Residue replacements in a nanobody against a Pseudoduganella aquatica antidote protein

Target, a putative addiction module antidote protein from Pseudoduganella aquatica: MKIQLTEWDGSRYLQTREDVGLYLTACFTEGGSDAALLAQALDDIARSSGLAQLARESGIDAHELAQSLSPGGHPSFEAVLKLVNMLGLQFRIEPCAA

Starting binder, a nanobody (VHH): QVQLVESGGGSVQAGGSLRLSCAASGQTSGIIILGWFRQAPGKEREGVAALPTGSGNTYYADSVKGRFTVSLDNAKNTVYLQMNSLKPEDTALYYCAALAIVRGGDGSYRLFAYWGQGTQVTVSA

Here is the predicted structure of the unmutated complex.
């Protein structure tokens, strides 16, 4: 018997700020600078309890933070930078391999 | 593309144990979460257990906590589900699933969900 499977909801597995940081890092490491991938990842993060934990620990309203990451699927670069800094991460820009 | 092949299903009496395996192949470097879902006849599919590959944390449905253990063998790209103290309520078709970053048909990178065909677990009273 063959069953059509529903799409996985990755946000359920991002339960701590550490989970959020590792997920975002994996997306950049494996997906490069793909904007569509980042938007999808930020939507998963916005719905996660891991982001809510990060917001509480940072003294920021969790709903407001989540909305900044998923505004109609087009998060601002400012919102991404804020999230990266809140997670204790930083961007590095490196040349692409020849 | 990622391909998932489950094995280890079967019939056992209540209180018994089974171990399910799921071998992943294809673009496996992009896999970021591996897990198990199940679907009993006439019911919606539910998540059973999941293991994000980077964190070492594991997640379980409340109905299986303390009885089921998910683990990963990175060298074999194989995720396992050890099911102990099985109950008739655990009877279902069990699916392996992966959330992976892969290059899509349009050339962009995206998060895709991949699913196995399922392996039947039947627990008799």
């Amino acid at each position: 018997m063959k069953i059509q499977l529903t799409e996985w909801d990755g946000s359920r597995y991002l339960q701590t700020r550490e989970d959020v940081g590792l997920y975002l890092t994996a997306c950049f490491t494996e997906g490069g600078s793909d904007a569509a991938l980042l938007a999808q990842a930020l939507d998963d993060i916005a719905r996660s309890s891991g982001l809510a934990q990060l917001a509480r620990e940072s003294g920021i309203d969790a709903h407001e933070l989540a909305q900044s990451l998923s505004p109609g699927g087009h998060p601002s670069f400012e919102a991404v930078l804020k999230l990266v800094n809140m997670l204790g991460l930083q961007f590095r820009i490196e040349p692409c391999a020849a | 593309q990622v391909q998932l092949v489950e094995s280890g299903g079967g019939s056992v009496q209540a209180g018994g144990s089974l171990r399910l395996s799921c071998a992943a192949s294809g673009q496996t470097s992009g896999i970021i979460i591996l897990g198990w879902f199940r679907q009993a006849p006439g019911k919606e599919r539910e998540g059973v257990a999941a293991l994000p590959t980077g964190s070492g944390n594991t997640y379980y449905a409340d109905s299986v906590k303390g009885r089921f253990t998910v683990s990963l063998d990175n060298a074999k790209n194989t995720v396992y589900l050890q099911m102990n103290s099985l109950k008739p309520e655990d009877t279902a078709l069990y699916y392996c699933a992966a959330l992976a970053i892969v290059r899509g048909g349009d050339g962009s990178y995206r998060l895709f969900a991949y699913w196995g065909q399922g392996t039947q677990v039947t627990v008799s009273a």

In the starting complex, target loop residue W8 was surrounded by binder I33, F37, A97, L99, A113 and W115. Binder CDR2 met target Y13, Q15 and D19, CDR1 reached target Y13 and Y23, and CDR3 covered a mostly helical target surface from C27 to A41. Residues were numbered sequentially along each chain, not by an antibody scheme.

All structures and changes in binding were computed, not measured. Each design was made from, and compared with, the best one so far, called the reference.

1. With I33→A in CDR1 and L99→W in CDR3, the binder's predicted hold on the target loosened. Both original residues had lain against target W8, and I33 also against target Y13. The design gave no reliable pose. Alanine may have left a gap or tryptophan crowded the site, but the two effects could not be separated.

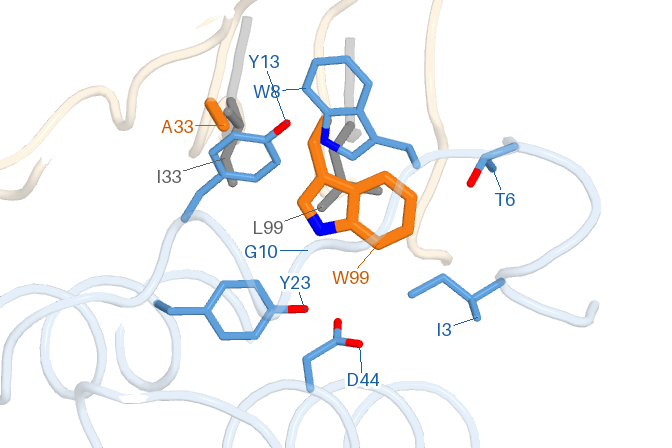
I33→A and L99→W near target W8, Y13 and Y23, with old side chains gray, new ones orange and target residues blue. Only one of the repeated predictions is pictured each time, with dashes for its possible hydrogen bonds; the discussion ignores those that don't recur across predictions.

2. I32→L in CDR1 was evaluated for its effect on binding, and the prediction was favorable. Leucine rested against target Y23, as isoleucine had, and neighboring binder I33 gained contact with target G10. Moving the branch one carbon away from the backbone probably improved the fit while preserving size and hydrophobicity. This design became the reference.

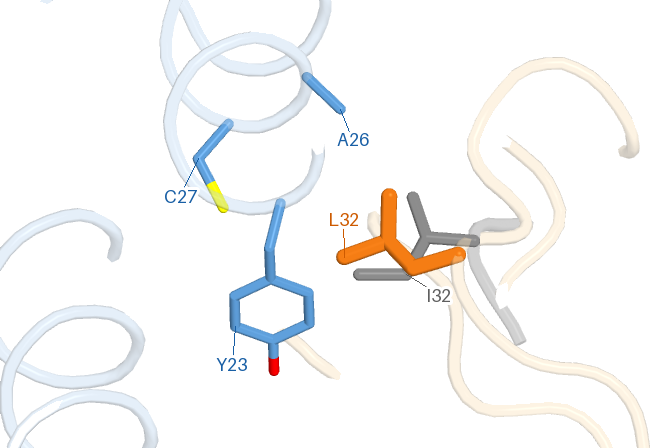
I32→L beside target Y23, A26 and C27.

3. The binder with F112→T in CDR3 roughly matched the reference in predicted binding. Neither side chain made a persistent target contact, which may explain why the aromatic ring was dispensable. Binder P52 gained contact with target Y13 without evident benefit, and the replacement was not kept.

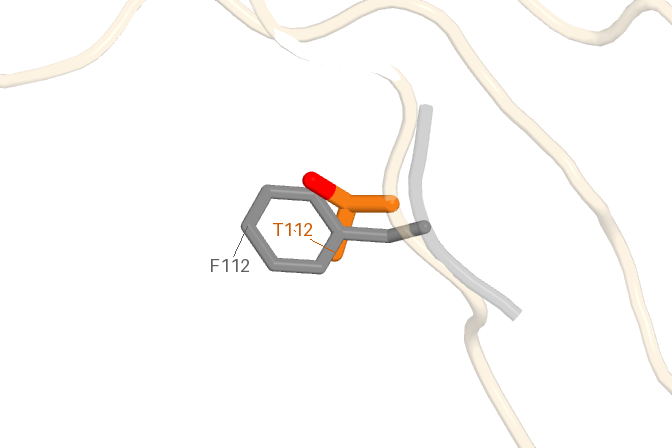
F112→T, with no target residue near enough to be drawn.

4. Y59→N in CDR2 and I101→M in CDR3 were tried together; modelled binding dropped sharply. Binder Y59 had contacted target Y13 and Q15 and hydrogen-bonded to target D19, while binder I101 had sat against target C27, E30 and L37. No dependable pose emerged. Losing the ring, exchanging a branched side chain for a flexible one, or both could have disrupted the packing.

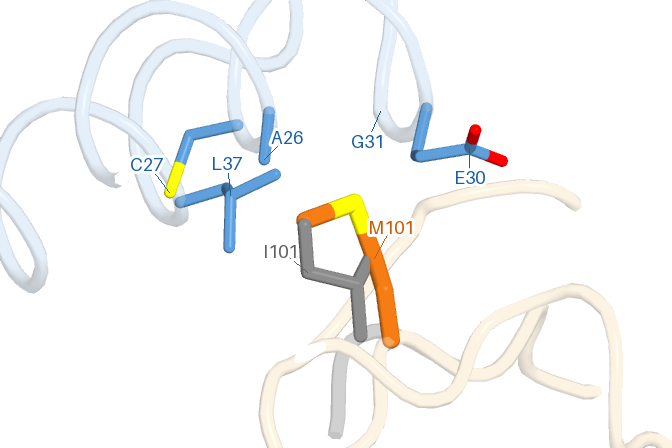
I101→M beside target C27, E30 and L37.

5. With L32→P, the predicted hold on the target loosened greatly. Leucine had packed against target Y23, whereas the proline design could not be placed with confidence. Proline has a shorter reach, lacks a backbone NH and restricts the chain, so it may have both lost that contact and distorted CDR1.

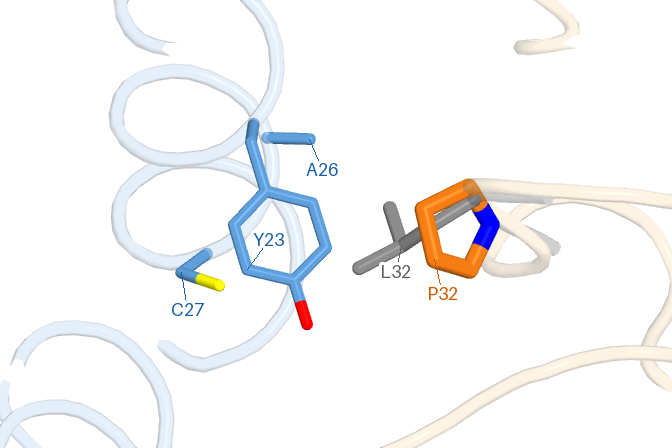
L32→P overlaid on the earlier design's pose, near target Y23, A26 and C27.

6. S29→R in CDR1 and L99→D were evaluated together, and the predicted effect on binding was unfavorable. Binder position 29 only grazed target E30 before and after. Binder L99 had contacted target W8 and Y23; aspartate kept the former and hydrogen-bonded to it, but lost the latter and lay near the like charge of target D44. Lost packing and repulsion may have outweighed the new bond, although the arginine could also have contributed.

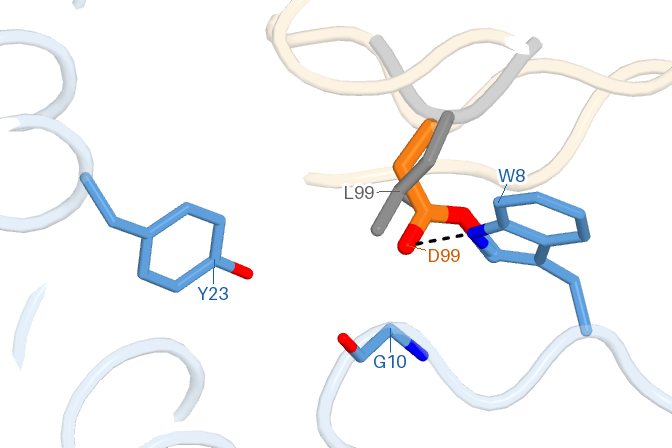
L99→D beside target W8, G10 and Y23.

7. The binder with Y59→L underperformed the reference in predicted binding. Leucine preserved the packing against target Y13 and Q15 but had no hydroxyl to bond to target D19. Binder S55 also lost its hydrogen bond to that aspartate, and binder I33 its contact with target G10. This single replacement suggested that hydrophobic contact alone could not stand in for the tyrosine.

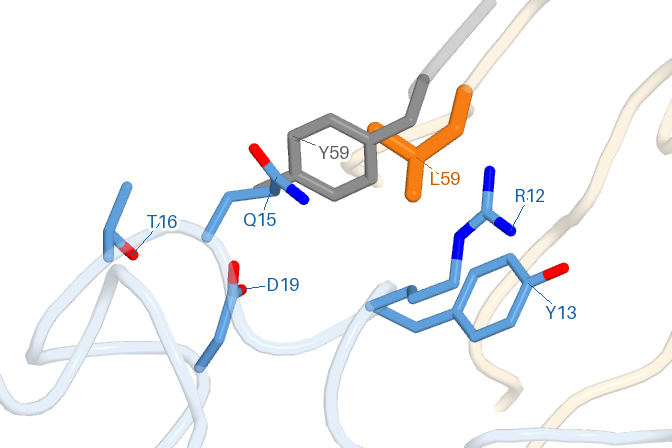
Y59→L beside target Y13, Q15 and D19.

8. P52→L and N57→L, both in CDR2, were tried; binding fell steeply in the model. Binder P52 had only brushed target Y13 and D19, while binder N57 had hydrogen-bonded to that aspartate. The new contacts were unknown because the pose was uncertain. A leucine side chain could not supply the hydrogen bond, and removing proline may also have changed the loop's shape.

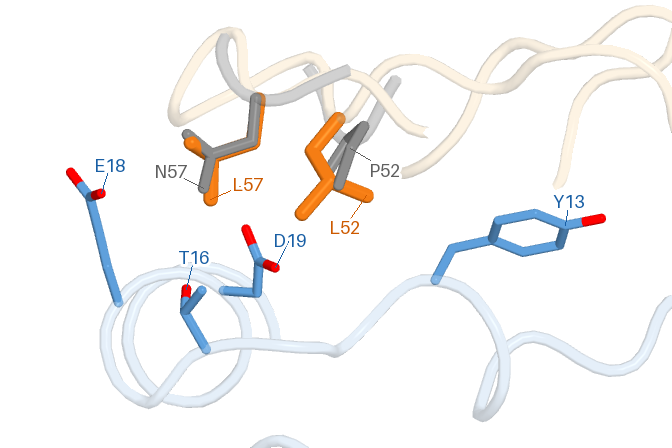
P52→L and N57→L overlaid on the earlier design's pose, near target Y13, E18 and D19.

9. With L32→G and the CDR3 replacement S108→E, the computed hold became much weaker. Binder L32 had lain against target Y23, and binder S108 had made marginal contact with target D34. No reliable complex was obtained. Glycine removed a packing side chain and glutamate may have been repelled by target D34, but neither was tested alone.

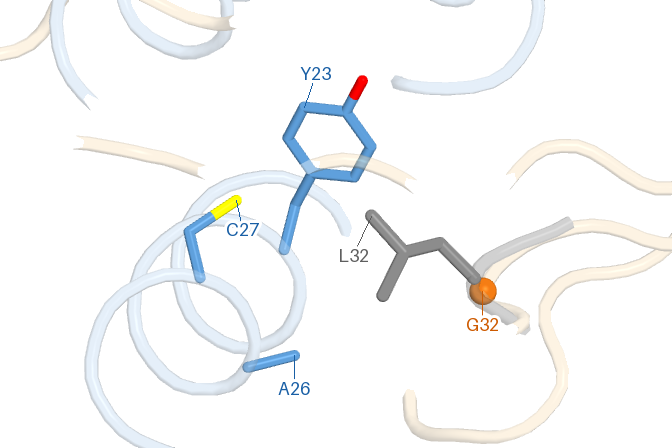
L32→G overlaid on the earlier design's pose, near target Y23, A26 and C27.

10. S29→N and the CDR3 replacement Y109→W were evaluated, and the binding prediction was favorable. Binder position 29 still scarcely reached target E30. Tryptophan retained the tyrosine's contacts with target G31, D34 and L37, including a backbone hydrogen bond to D34, but lost target E30. Binder S55 gained packing against target D19. These small shifts did not clearly explain the gain. Both replacements entered the reference.

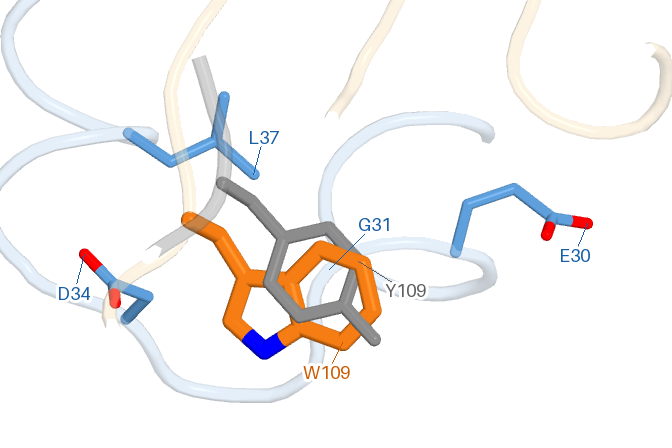
Y109→W beside target E30, G31, D34 and L37.

11. The binder with N29→S and N57→S was predicted to underperform the reference. Binder position 29 remained peripheral. Binder S57 still hydrogen-bonded to target D19, and backbone hydrogen bonds appeared to target D19 and, from binder T58, to target Q15. However, binder I33 lost target G10 and Y23, and binder S55 lost target E18. The added bonds apparently did not make up for the lost packing.

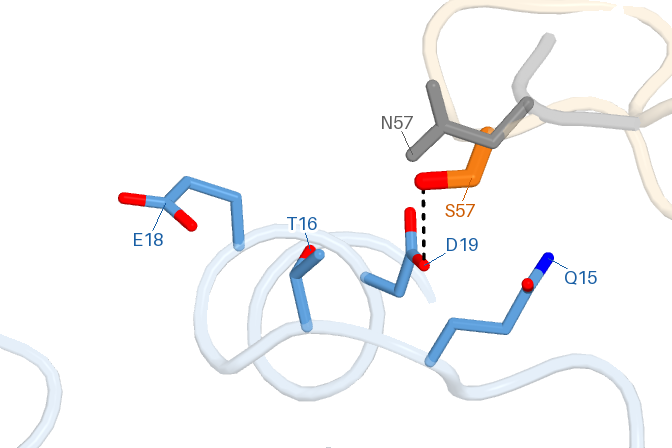
N57→S beside target Q15, T16, E18 and D19.

12. L32→Y and L34→S, both in CDR1, were tried; predicted binding dropped sharply. Binder L32 had contacted target Y23, whereas binder L34 had hardly touched target W8. The design yielded no trustworthy pose. Tyrosine may have been too bulky, or serine may have removed hydrophobic support for the loop.

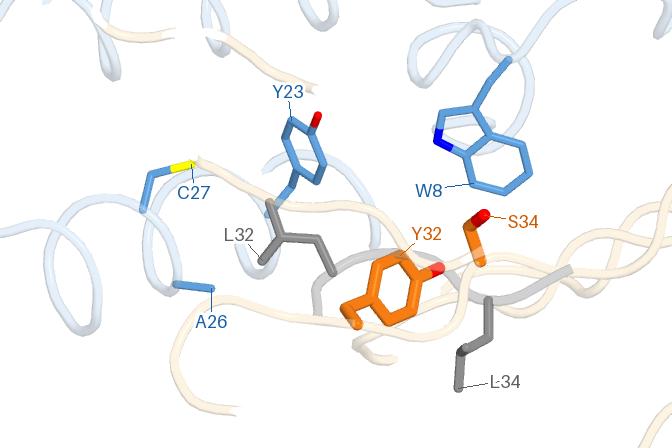
L32→Y and L34→S overlaid on the earlier design's pose, near target W8, Y23, A26 and C27.

13. With L99→E and W109→S, the predicted hold on the target tightened. Where leucine had contacted only target W8 in the reference, glutamate packed against and hydrogen-bonded to both target W8 and Y23, despite the nearby negative charge of target D44. Being one methylene longer than the aspartate of design 6 probably let it reach both rings. Serine kept the tryptophan's contacts and backbone hydrogen bond to target D34, suggesting that a large ring was unnecessary there. Binder P52 gained contact with target D19, binder F112 met target K2, and binder W115 formed a backbone-to-backbone hydrogen bond with target M1. Both replacements were carried forward, with their separate contributions unresolved.

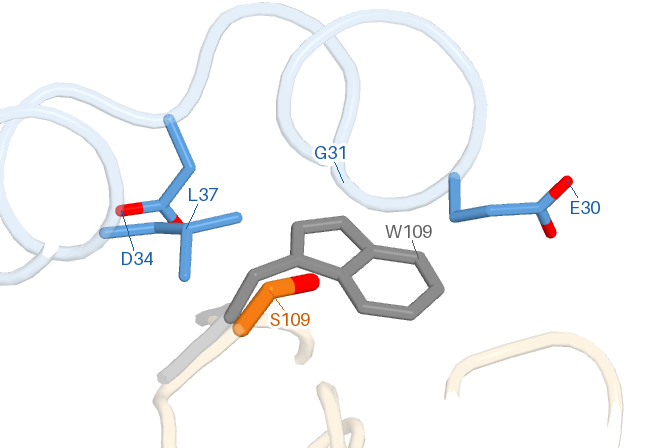
W109→S beside target E30, G31, D34 and L37.

14. G30→H in CDR1 and I101→Q were evaluated, and the predicted effect on binding was strongly unfavorable. Histidine packed against and hydrogen-bonded to target E30, which glycine had only skimmed. Glutamine kept target E30 and L37 but lost target C27. Although binder L32 and L111 gained packing, binder S55 and N57 lost contacts at target E18 and D19. A polar amide may have suited the surface at target C27 poorly, though the histidine could not be excluded as a cause.

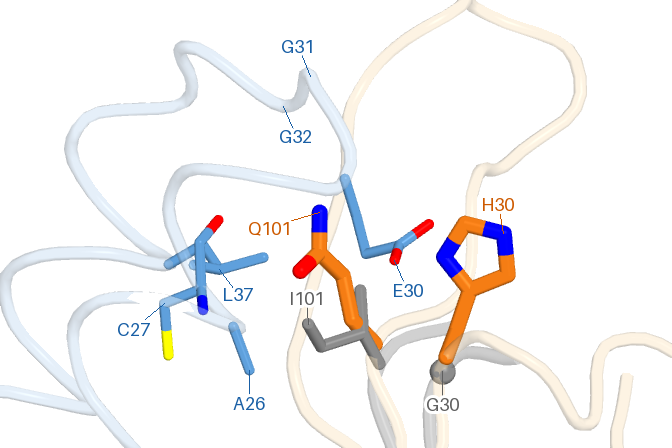
G30→H and I101→Q near target C27, E30, G31 and L37.

15. The binder with N57→D and the CDR3 replacement Y114→M fell far short of the reference in predicted binding. Asparagine had hydrogen-bonded to target E18 and D19. Aspartate bonded to target T16 and made a backbone hydrogen bond with target D19, but placed a negative charge beside both acids, and binder P52 and S55 lost their packing there. Methionine lost the tyrosine's contact with target K2. Both repulsion and lost packing were plausible causes.

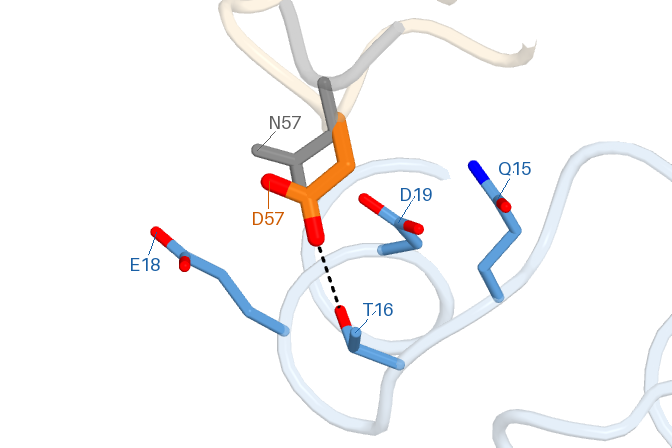
N57→D beside target Q15, T16, E18 and D19.

16. P52→N and N57→D were tried; modelled binding fell steeply. Binder position 52 went from packing against target D19 to only a glancing contact, and binder D57 faced target E18 and D19 without the former hydrogen bonds. Binder I33 and S55 also lost packing. Gains elsewhere, including a salt bridge from binder R110 to target D34, did not compensate. Together with design 15, this pointed to charge repulsion, although N57→D was never tested alone.

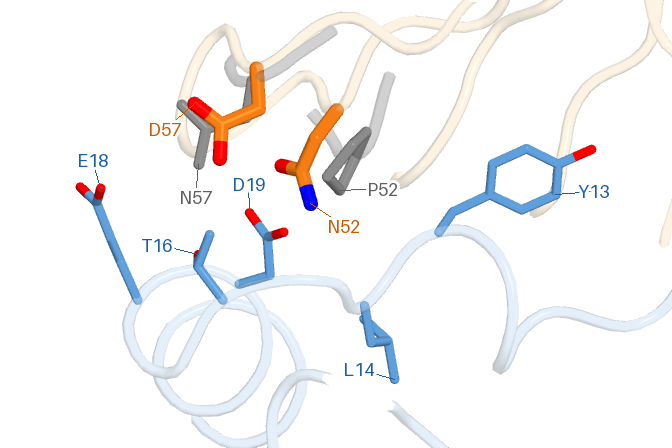
P52→N and N57→D near target Y13, T16, E18 and D19.

17. With I33→V and the CDR3 replacement L111→I, the predicted hold loosened greatly. The shorter valine kept target W8 and Y13 but lost target G10 and Y23. Binder I111 preserved the leucine's contacts with target L37 and Q40 and added target A41. Binder R110 gained a salt bridge to target D34, while binder P52 and S55 lost packing at the target's E18 and D19 patch. The contacts made valine the likelier cause, but the pairing left this unproven.

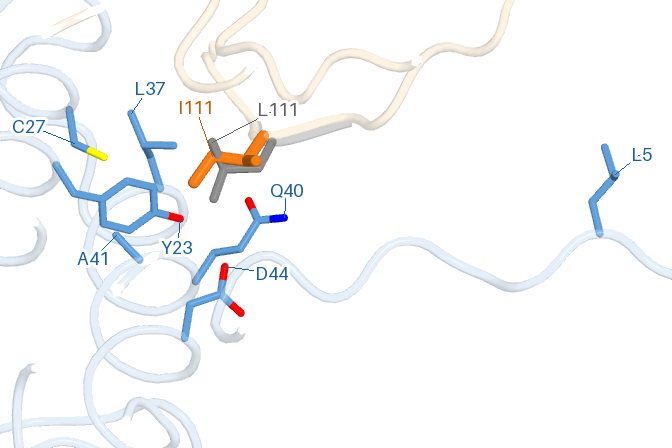
L111→I beside target L37, Q40, A41 and D44.

The best design overall was design 13, which differed from the start by S29→N, I32→L, L99→E and Y109→S. It was predicted to bind far better than the starting nanobody, and its interface was modelled with confidence.

Final sequence: QVQLVESGGGSVQAGGSLRLSCAASGQTNGILILGWFRQAPGKEREGVAALPTGSGNTYYADSVKGRFTVSLDNAKNTVYLQMNSLKPEDTALYYCAAEAIVRGGDGSSRLFAYWGQGTQVTVSA

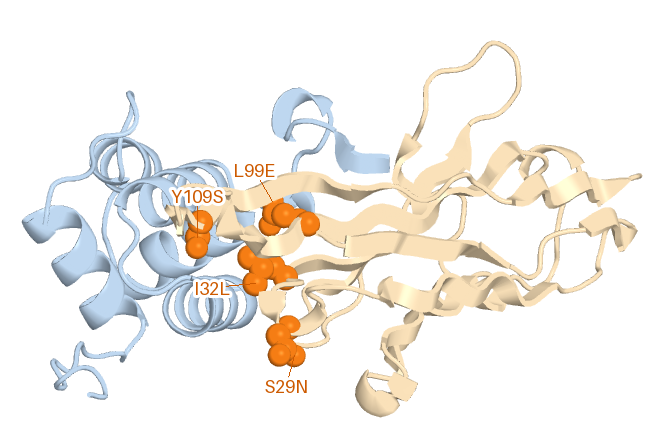
The whole final complex, with the target pale blue, the binder pale orange and side chains that differ from the start shown as orange spheres.

The predictions favored close packing around target W8, Y13 and Y23. At binder position 32 this meant leucine, the only improvement isolated by a single replacement, and at position 33 an isoleucine that reached all three rings. At binder position 99, the favored glutamate both packed against and hydrogen-bonded to target W8 and Y23. Binder F37, A50, A97 and A113 completed this patch but were never varied.

At the acidic target pair E18 and D19, the predictions favored neutral hydrogen-bond donors, namely binder S55, N57 and Y59, with P52 alongside. Along target C27 to Q40, they favored branched hydrophobic residues, binder I101 and L111, while binder position 109 kept its backbone hydrogen bond with either a large or a small side chain. Binder residues 112 to 115 lay along the target strand M1 to I3, partly through backbone hydrogen bonds.

The predictions disfavored proline at binder position 32 and loss of the tyrosine at 59. With less certainty, because the replacements came in pairs, they also disfavored glycine or tyrosine at 32, shorter side chains at 33, replacement of P52 or N57 (particularly with an acid at 57), aspartate or tryptophan at 99, and methionine or glutamine at 101.